Researcher: The target is a DUF190 domain-containing protein from Actinomycetes.

Target sequence: MKLSGPARRLSIFIGESDQHHHEPLYHEIVRRARNAGLAGASVFRGIEGYGASSHIHTTRILSLSEDLPLVVIIVDTEAKIEAFLPQLDELIGEGLVIIDDVEVIKYVGRKPEPGSEPGPEGDDAAAHRRHRWGRS

Starting binder: GDEEKRNTDAFLFVFQYEAEDGGKIVTRVSIWRILVRKKTGRHSKIEIDMRKSDPEFPALMERARKIVRPLQ

Modelled complex:
């Protein structure tokens, strides 16, 4: 699968101690993202977090001090991200979920089985532009 | 201002990670400030990334905390 050009970045802000059926919520989100065939999911643990006085729970994250915030980041096509959102409606009772537009410069997915043998020459290399990620 | 704070929800999320810089592993921080307008749900975001050892980091954090603190 190839992911390049216009895409969506889904950012899911929850607490490290949040649970779903006695399992860590972040783990369930990652598991569902994998089962939905999303390109990947990354979990970042914050060293600090804070929310405004809304009921949406970021104040609870800050006020608990020992329950650090997490963000789960998923980047994929608009269609795949939109199809995944109903599962978040189910999982996230408290938290912040945002979507941003991004441009994917390079994504190289790995298959479980190595397809790395030097066999077929690649497709017409001019059909794709590749740039090093993070270098501009 | 005060009116802007009443009309928006503000969130602060700060993460750290290890990265190579000049052949050394350093700790970097990413500071995300997200404002969500209460009426529309639209958001804006500022992401700032720097070394955790950057002398400006403590002051930046103090300003960020003030911005997200609710008005009394």
């Amino acid at each position: 699968m190839k992911l390049s050009g216009p895409a969506r970045r889904l950012s899911i802000f929850i607490g490290e101690s949040d649970q779903h059926h006695h399992e860590p919520l972040y783990h369930e989100i990652v598991r569902r993202a994998r089962n939905a065939g999303l390109a990947g999911a990354s979990v970042f643990r914050g060293i600090e977090g804070y929310g405004a006085s809304s009921h949406i729970h970021t104040t609870r994250i800050l006020s608990l001090s020992e329950d650090l915030p997490l963000v789960v980041i998923i980047v994929d096509t608009e269609a795949k991200i939109e199809a995944f959102l109903p599962q978040l409606d189910e999982l996230i009772g408290e938290g912040l979920v945002i979507i941003d537009d991004v441009e994917v410069i390079k994504y190289v997915g790995r298959k479980p089985e190595p397809g790395s043998e030097p066999g077929p020459e690649g497709d017409d290399a001019a059909a794709h532009r590749r740039h090093r990620w993070g270098r501009s | 201002g005060d009116e802007e704070k009443r009309n928006t929800d503000a969130f602060l999320f700060v993460f750290q990670y290890e990265a190579e810089d000049g052949g050394k592993i350093v700790t970097r921080v990413s500071i995300w400030r997200i404002l969500v307008r209460k009426k529309t749900g639209r958001h804006s975001k500022i992401e700032i990334d720097m070394r955790k050892s950057d002398p400006e980091f403590p002051a930046l954090m103090e300003r960020a905390r003030k911005i997200v603190r609710p008005l009394q």

Modeller: All structures and binding outcomes here are predicted from modelled complexes, not measured.

Researcher: Binder Leu12 hydrogen-bonds through its backbone to target Tyr50 and packs against it. Binder Phe13 touches target Phe13 and Pro69, Gln16 touches target Ile47, and Glu47 salt-bridges to target Arg9. How does L12Y+F13L+Q16I+E47D look?

Modeller: Poor; predicted binding deteriorates sharply, with no reliable pose. Reshaping the strand that pairs with the target may spoil the fit, but no single mutation can be blamed.

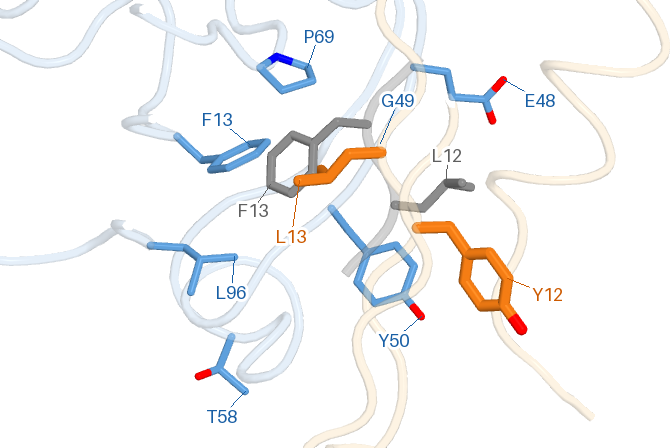
F13L and L12Y near target Phe13, Tyr50 and Pro69, with old side chains gray, new ones orange and target residues blue. Dashes in these pictures mark polar contacts in a single prediction; the text follows the consensus of the predictions, so the two can differ.

Researcher: Binder Arg65, on a helix, salt-bridges to target Glu48. True or false: R65E binds less tightly than the parent sequence.

Modeller: False; predicted binding is roughly equal, and the parent stays. Glu65 sits near a like charge, but the pose shifts and binder Phe13 and Phe15 gain hydrophobic contacts, which may compensate.

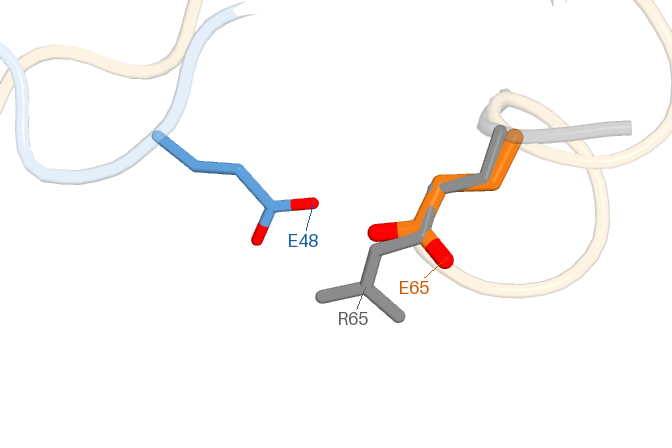
R65E near target Glu48, with the old binder laid onto the new pose.

Researcher: Binder Asp9 grazes target Ala52 and Ser54, Val36 grazes target Leu96, and Met61 grazes target Glu48. Should I worry about D9N+V36I+M61L?

Modeller: No, it should enhance binding, and it becomes the parent sequence. Asn9 rests against Ala52 and the longer Ile36 reaches Leu96, while Leu61 remains peripheral. Closer packing may explain the joint gain.

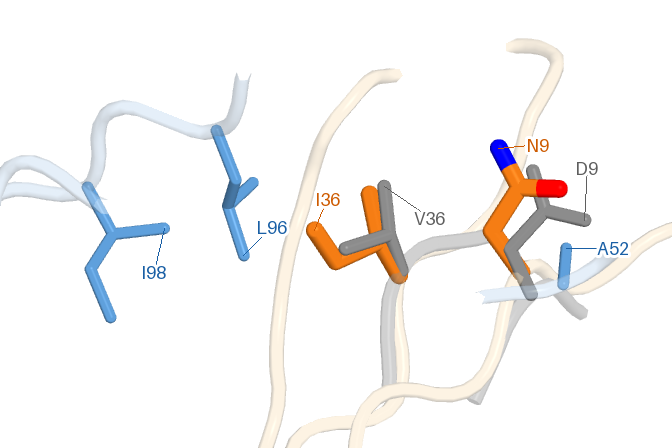
D9N and V36I near target Ala52 and Leu96, with the old binder laid onto the new pose.

Researcher: Binder Phe13 now contacts target Phe13, Gly46, Pro69, Leu70 and Val71. Binder Phe15 touches target Phe44, Glu47 pairs with target Arg9, and Glu18 has no steady partner. Describe the affinity change from F13M+F15Y+E18Q+E47M.

Modeller: Predicted affinity falls steeply, and the placement is uncertain. Losing both a ring on that hydrophobic patch and the charge opposite Arg9 could be responsible.

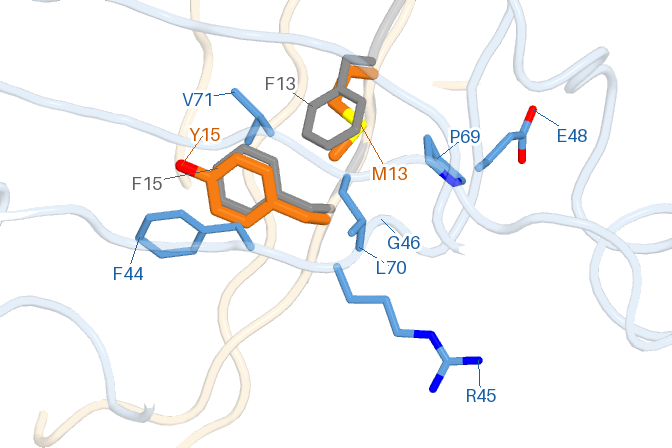
F13M and F15Y near target Phe44, Pro69 and Val71.

Researcher: Binder Phe13, Phe15 and Glu47 keep those partners, and Arg69 only brushes target Tyr50. How does F13Y+F15L+E47R+R69F look?

Modeller: Unfavorable; predicted binding deteriorates. Tyr13 touches target Phe13, Pro69 and Leu96, Leu15 trades Phe44 for Val71, and Phe69 meets Tyr50. Arg47 faces target Arg9, so repulsion may help outweigh the new packing.

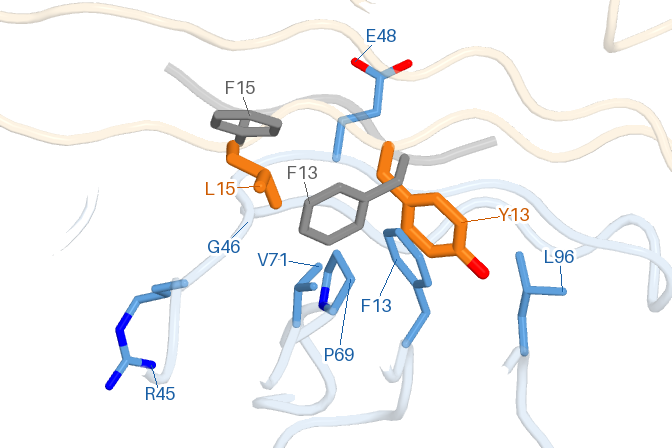
F13Y and F15L near target Phe13, Pro69 and Val71.

Researcher: Binder Asn9 touches target Ala52, Ile34 touches target Phe13, and Glu18 has no steady contact. Binder His43 lies against target Ile98 and hydrogen-bonds to Asp100. True or false: N9F+E18D+I34K+H43L binds less tightly.

Modeller: True, far less tightly by prediction, with no dependable pose. Lysine brings a charge to a hydrophobic surface, and leucine cannot replace histidine's hydrogen bond; either could contribute.

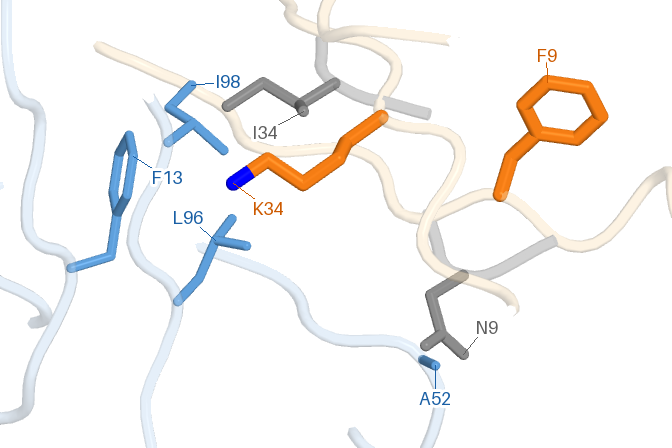
N9F and I34K near target Ala52 and Phe13, with the mutant laid onto the parent's pose.

Researcher: Binder Leu12 makes its backbone bond to target Tyr50, while Tyr17 and Ala19 lack steady contacts. Could L12W+Y17Q+A19Q wreck binding?

Modeller: Yes, binding is predicted to worsen greatly, and the placement is unreliable. Tryptophan may fit badly beside the paired strands, though the glutamines could also matter.

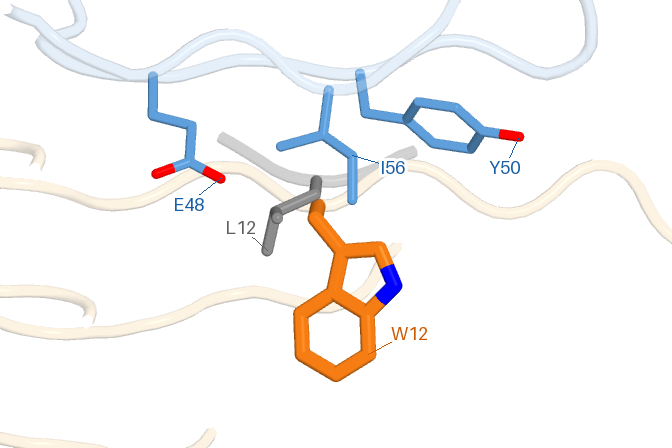
L12W near target Glu48 and Tyr50, with the mutant laid onto the parent's pose.

Researcher: Binder Phe13 covers the patch around target Phe13 and Pro69, Glu47 pairs with target Arg9, and Val68 touches target Tyr50. What does F13L+E47D+V68K do to affinity?

Modeller: Predicted affinity drops heavily, without a trustworthy pose. Leucine offers less surface, aspartate has less reach, and lysine replaces a hydrophobic contact, so several causes are plausible.

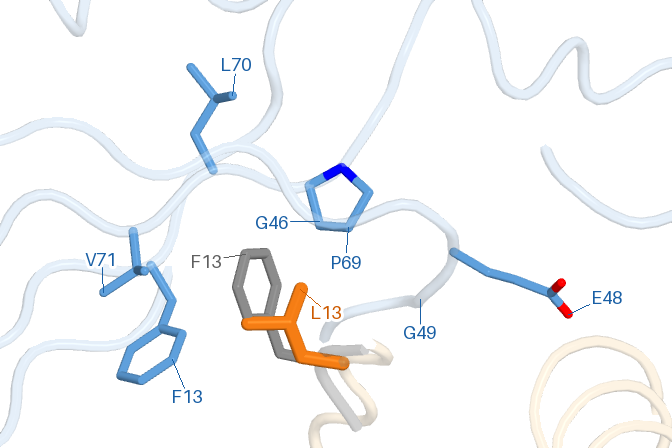
F13L near target Phe13, Pro69 and Val71.

Researcher: Binder Leu71, on the same helix as Arg65, has no steady target contact. How does L71Y look?

Modeller: Promising; predicted binding improves, making this the parent sequence. Tyr71 has no steady partner either, though binder Trp32 gains contact with target Arg9. Any effect seems indirect, and the contacts don't show how it arises.

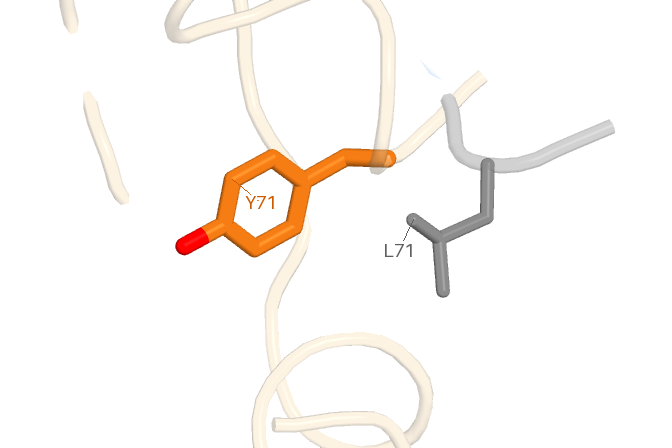
L71Y, with the old binder laid onto the new pose and no target residue close enough to draw.

Researcher: Binder Asn9 rests on target Ala52, while Gly1 and Leu35 have no steady contacts. True or false: G1S+N9D+L35A binds less tightly.

Modeller: True, predicted binding is much weaker. Asp9 only skims Ala52, and Ser1 and Ala35 gain no partners. So small a contact change hardly explains the drop.

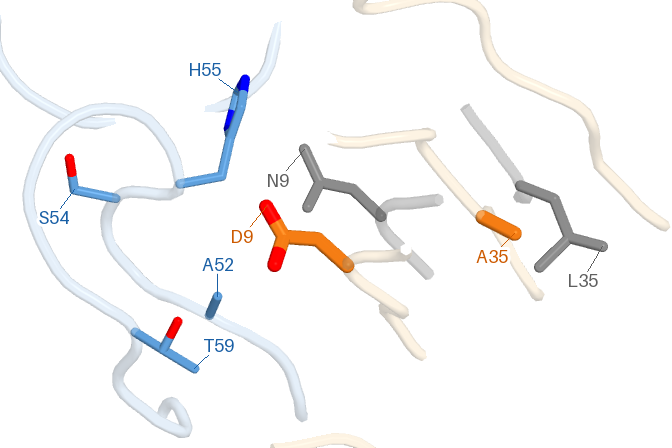
N9D and L35A with target Ala52, Ser54, His55 and Thr59.

Researcher: Binder Gln16 now touches target Ile47 and bonds through its backbone to Arg45. Binder Tyr17 touches target Phe44, and Ile36 touches target Leu96. Should Q16N+Y17F+I36A worry me?

Modeller: Yes, binding is predicted to worsen severely, with no clear pose. Every side chain gets smaller, which may thin the packing on Ile47 and Leu96.

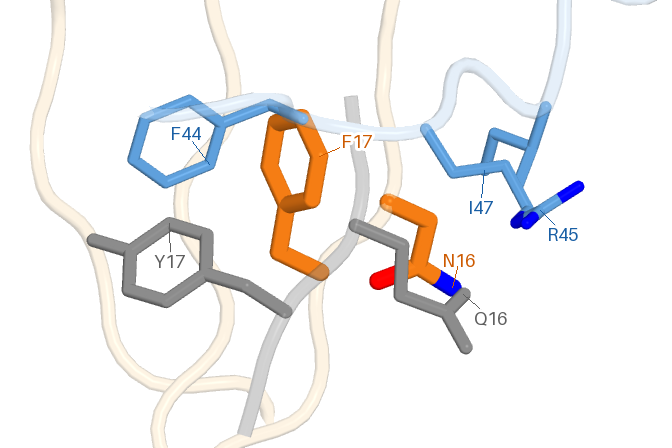
Y17F and Q16N near target Phe44, Arg45 and Ile47, with the mutant laid onto the parent's pose.

Researcher: Binder Leu12 lies against target Tyr50, and Phe13 against target Phe13, Pro69 and Leu96. Binder Glu47 pairs with target Arg9 but is also near Asp100. Describe the effect of L12I+F13T+E47R.

Modeller: Predicted affinity falls a long way, and no convincing pose emerges. Threonine probably leaves the hydrophobic patch underfilled, while arginine could repel Arg9.

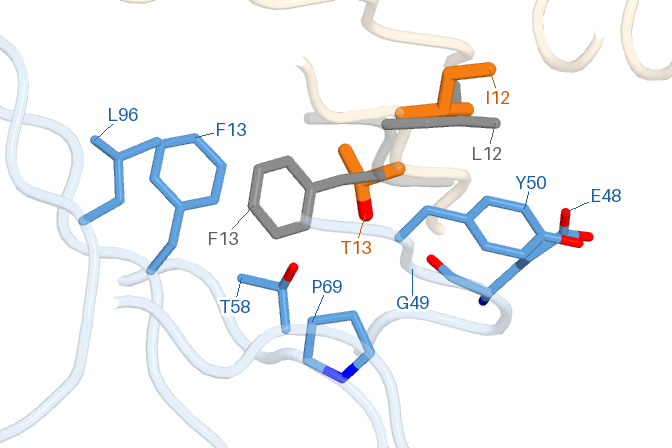
F13T and L12I near target Phe13, Tyr50 and Pro69, with the mutant laid onto the parent's pose.

Researcher: Binder Ala10 bonds through its backbone to target Ala52. Binder Val14 does likewise with target Ile47 and Glu48, packing against both, and Arg65 salt-bridges to Glu48. How does A10N+V14D+R65I look?

Modeller: Very poor; predicted binding deteriorates and the pose is uncertain. Aspartate is a weak strand former and would sit beside acidic Glu48 just as the arginine disappears, a plausible cause.

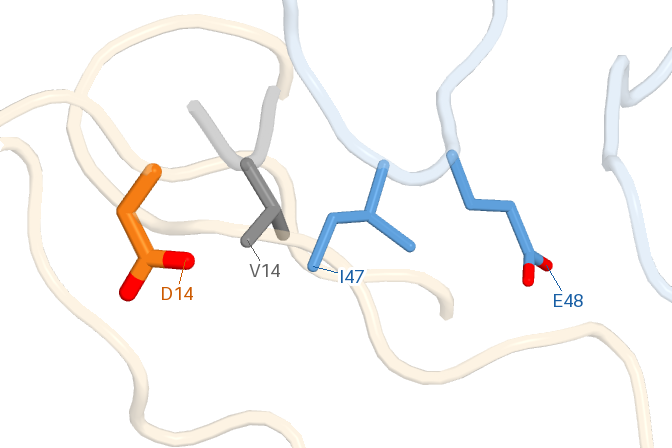
V14D near target Ile47 and Glu48.

Researcher: Binder Asn9 touches target Ala52, and Lys45 pairs with target Asp100 while sitting near Arg9. Binder Leu35 and Pro70 lack steady contacts. True or false: N9D+L35A+K45S+P70S binds less tightly.

Modeller: False; it is predicted to bind more tightly and becomes the parent sequence. Asp9 skims Ala52 and the other new residues have no steady partners, but binder Arg65 gains a hydrogen bond involving backbone with target Tyr50, and Arg69 settles against that residue. N9D and L35A also appeared in a much weaker mutant, so the difference lies with K45S, P70S or keeping Gly1. Relieving repulsion with Arg9 or removing a helix proline might help.

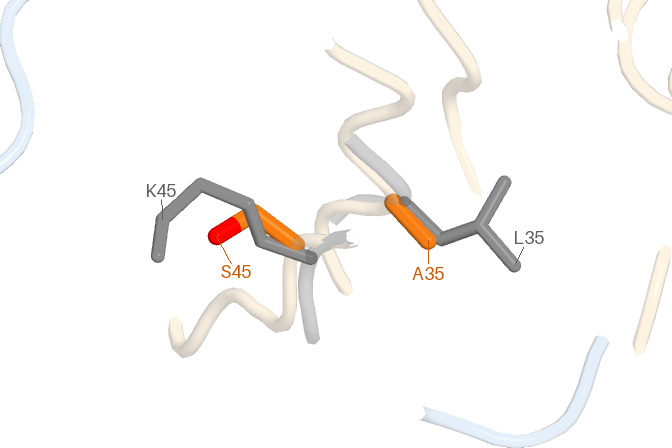
K45S and L35A, with the old binder laid onto the new pose and no target residue close enough to draw.

Researcher: Binder Leu12 still has its backbone bond and packing with target Tyr50. Is L12M a worry?

Modeller: Yes, binding is predicted to worsen greatly. Met12 keeps both interactions, but the pose shifts. Binder Ile34 gains target Ile98, while Arg65 loses its bond to Tyr50, Val68 loses its packing there, and Trp32 leaves target Ser11. Leucine's particular shape may help seat the helix.

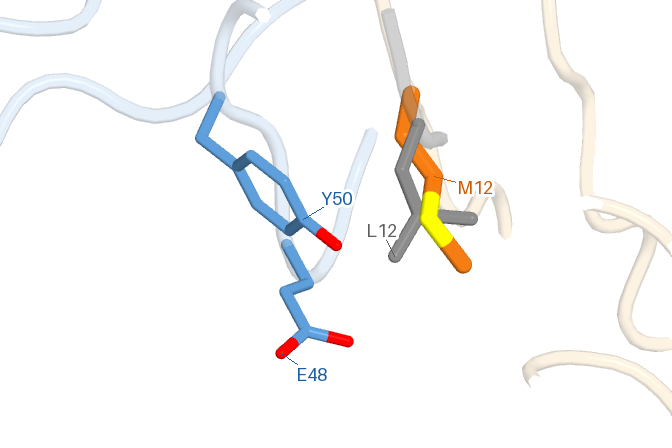
L12M near target Glu48 and Tyr50.

Researcher: Binder Ala10 pairs with target Ala52, and Phe13 touches target Phe13, Leu62, Pro69 and Leu96. Binder Arg65 engages target Glu48 and Tyr50, while Ile46 has no steady contact. Describe the effect of A10Y+F13W+I46W+R65I.

Modeller: Predicted affinity falls sharply, with no reliable placement. The larger rings may disturb the interface or the fold, and isoleucine cannot form the salt bridge.

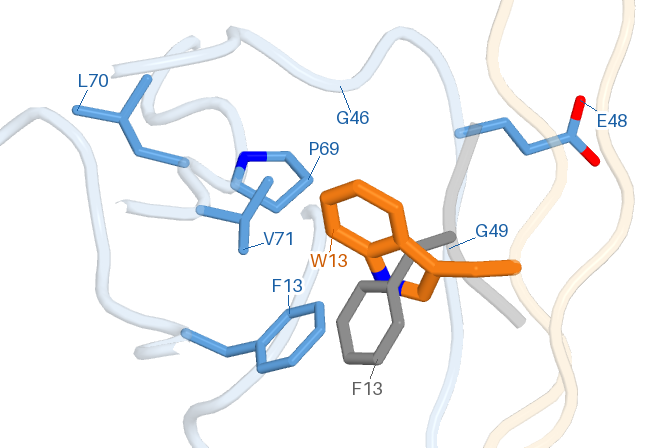
F13W near target Phe13, Pro69 and Val71.

Researcher: Which design comes out best overall?

Modeller: The one carrying L35A+V36I+K45S+M61L+P70S+L71Y, with Asp9 restored. It is predicted to bind far better than the start, through a confidently modelled interface.

Final binder: GDEEKRNTDAFLFVFQYEAEDGGKIVTRVSIWRIAIRKKTGRHSSIEIDMRKSDPEFPALLERARKIVRSYQ

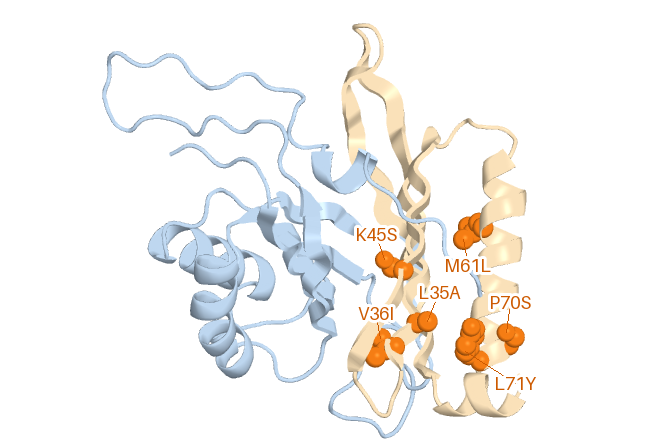
The final complex, with the target pale blue, the binder pale orange and side chains that differ from the start as orange spheres.

Researcher: What does this target want from a binder?

Modeller: The predictions favor a strand whose backbone, at binder Ala10, Leu12, Val14 and Gln16, pairs with the target between Arg45 and Ala52. Binder Phe11, Phe13, Phe15, Trp32, Ile34 and Ile36 supply hydrophobic cover around target Phe13, Phe44, Pro69 and Leu96. Binder Val68 and Arg69 rest on target Tyr50. On the polar side, they favor binder Glu47 opposite target Arg9 and His43 beside target Asp100, while the salt bridges from binder Lys45 and Arg65 appear expendable in some settings.

They argue against replacing binder Leu12, where even methionine alone is costly. They also disfavor replacing binder Phe13 or Glu47, or putting charges at binder positions 14, 34 and 68, though that evidence comes only from combined mutations. The predicted gains come from the margins, with the core side chains left intact.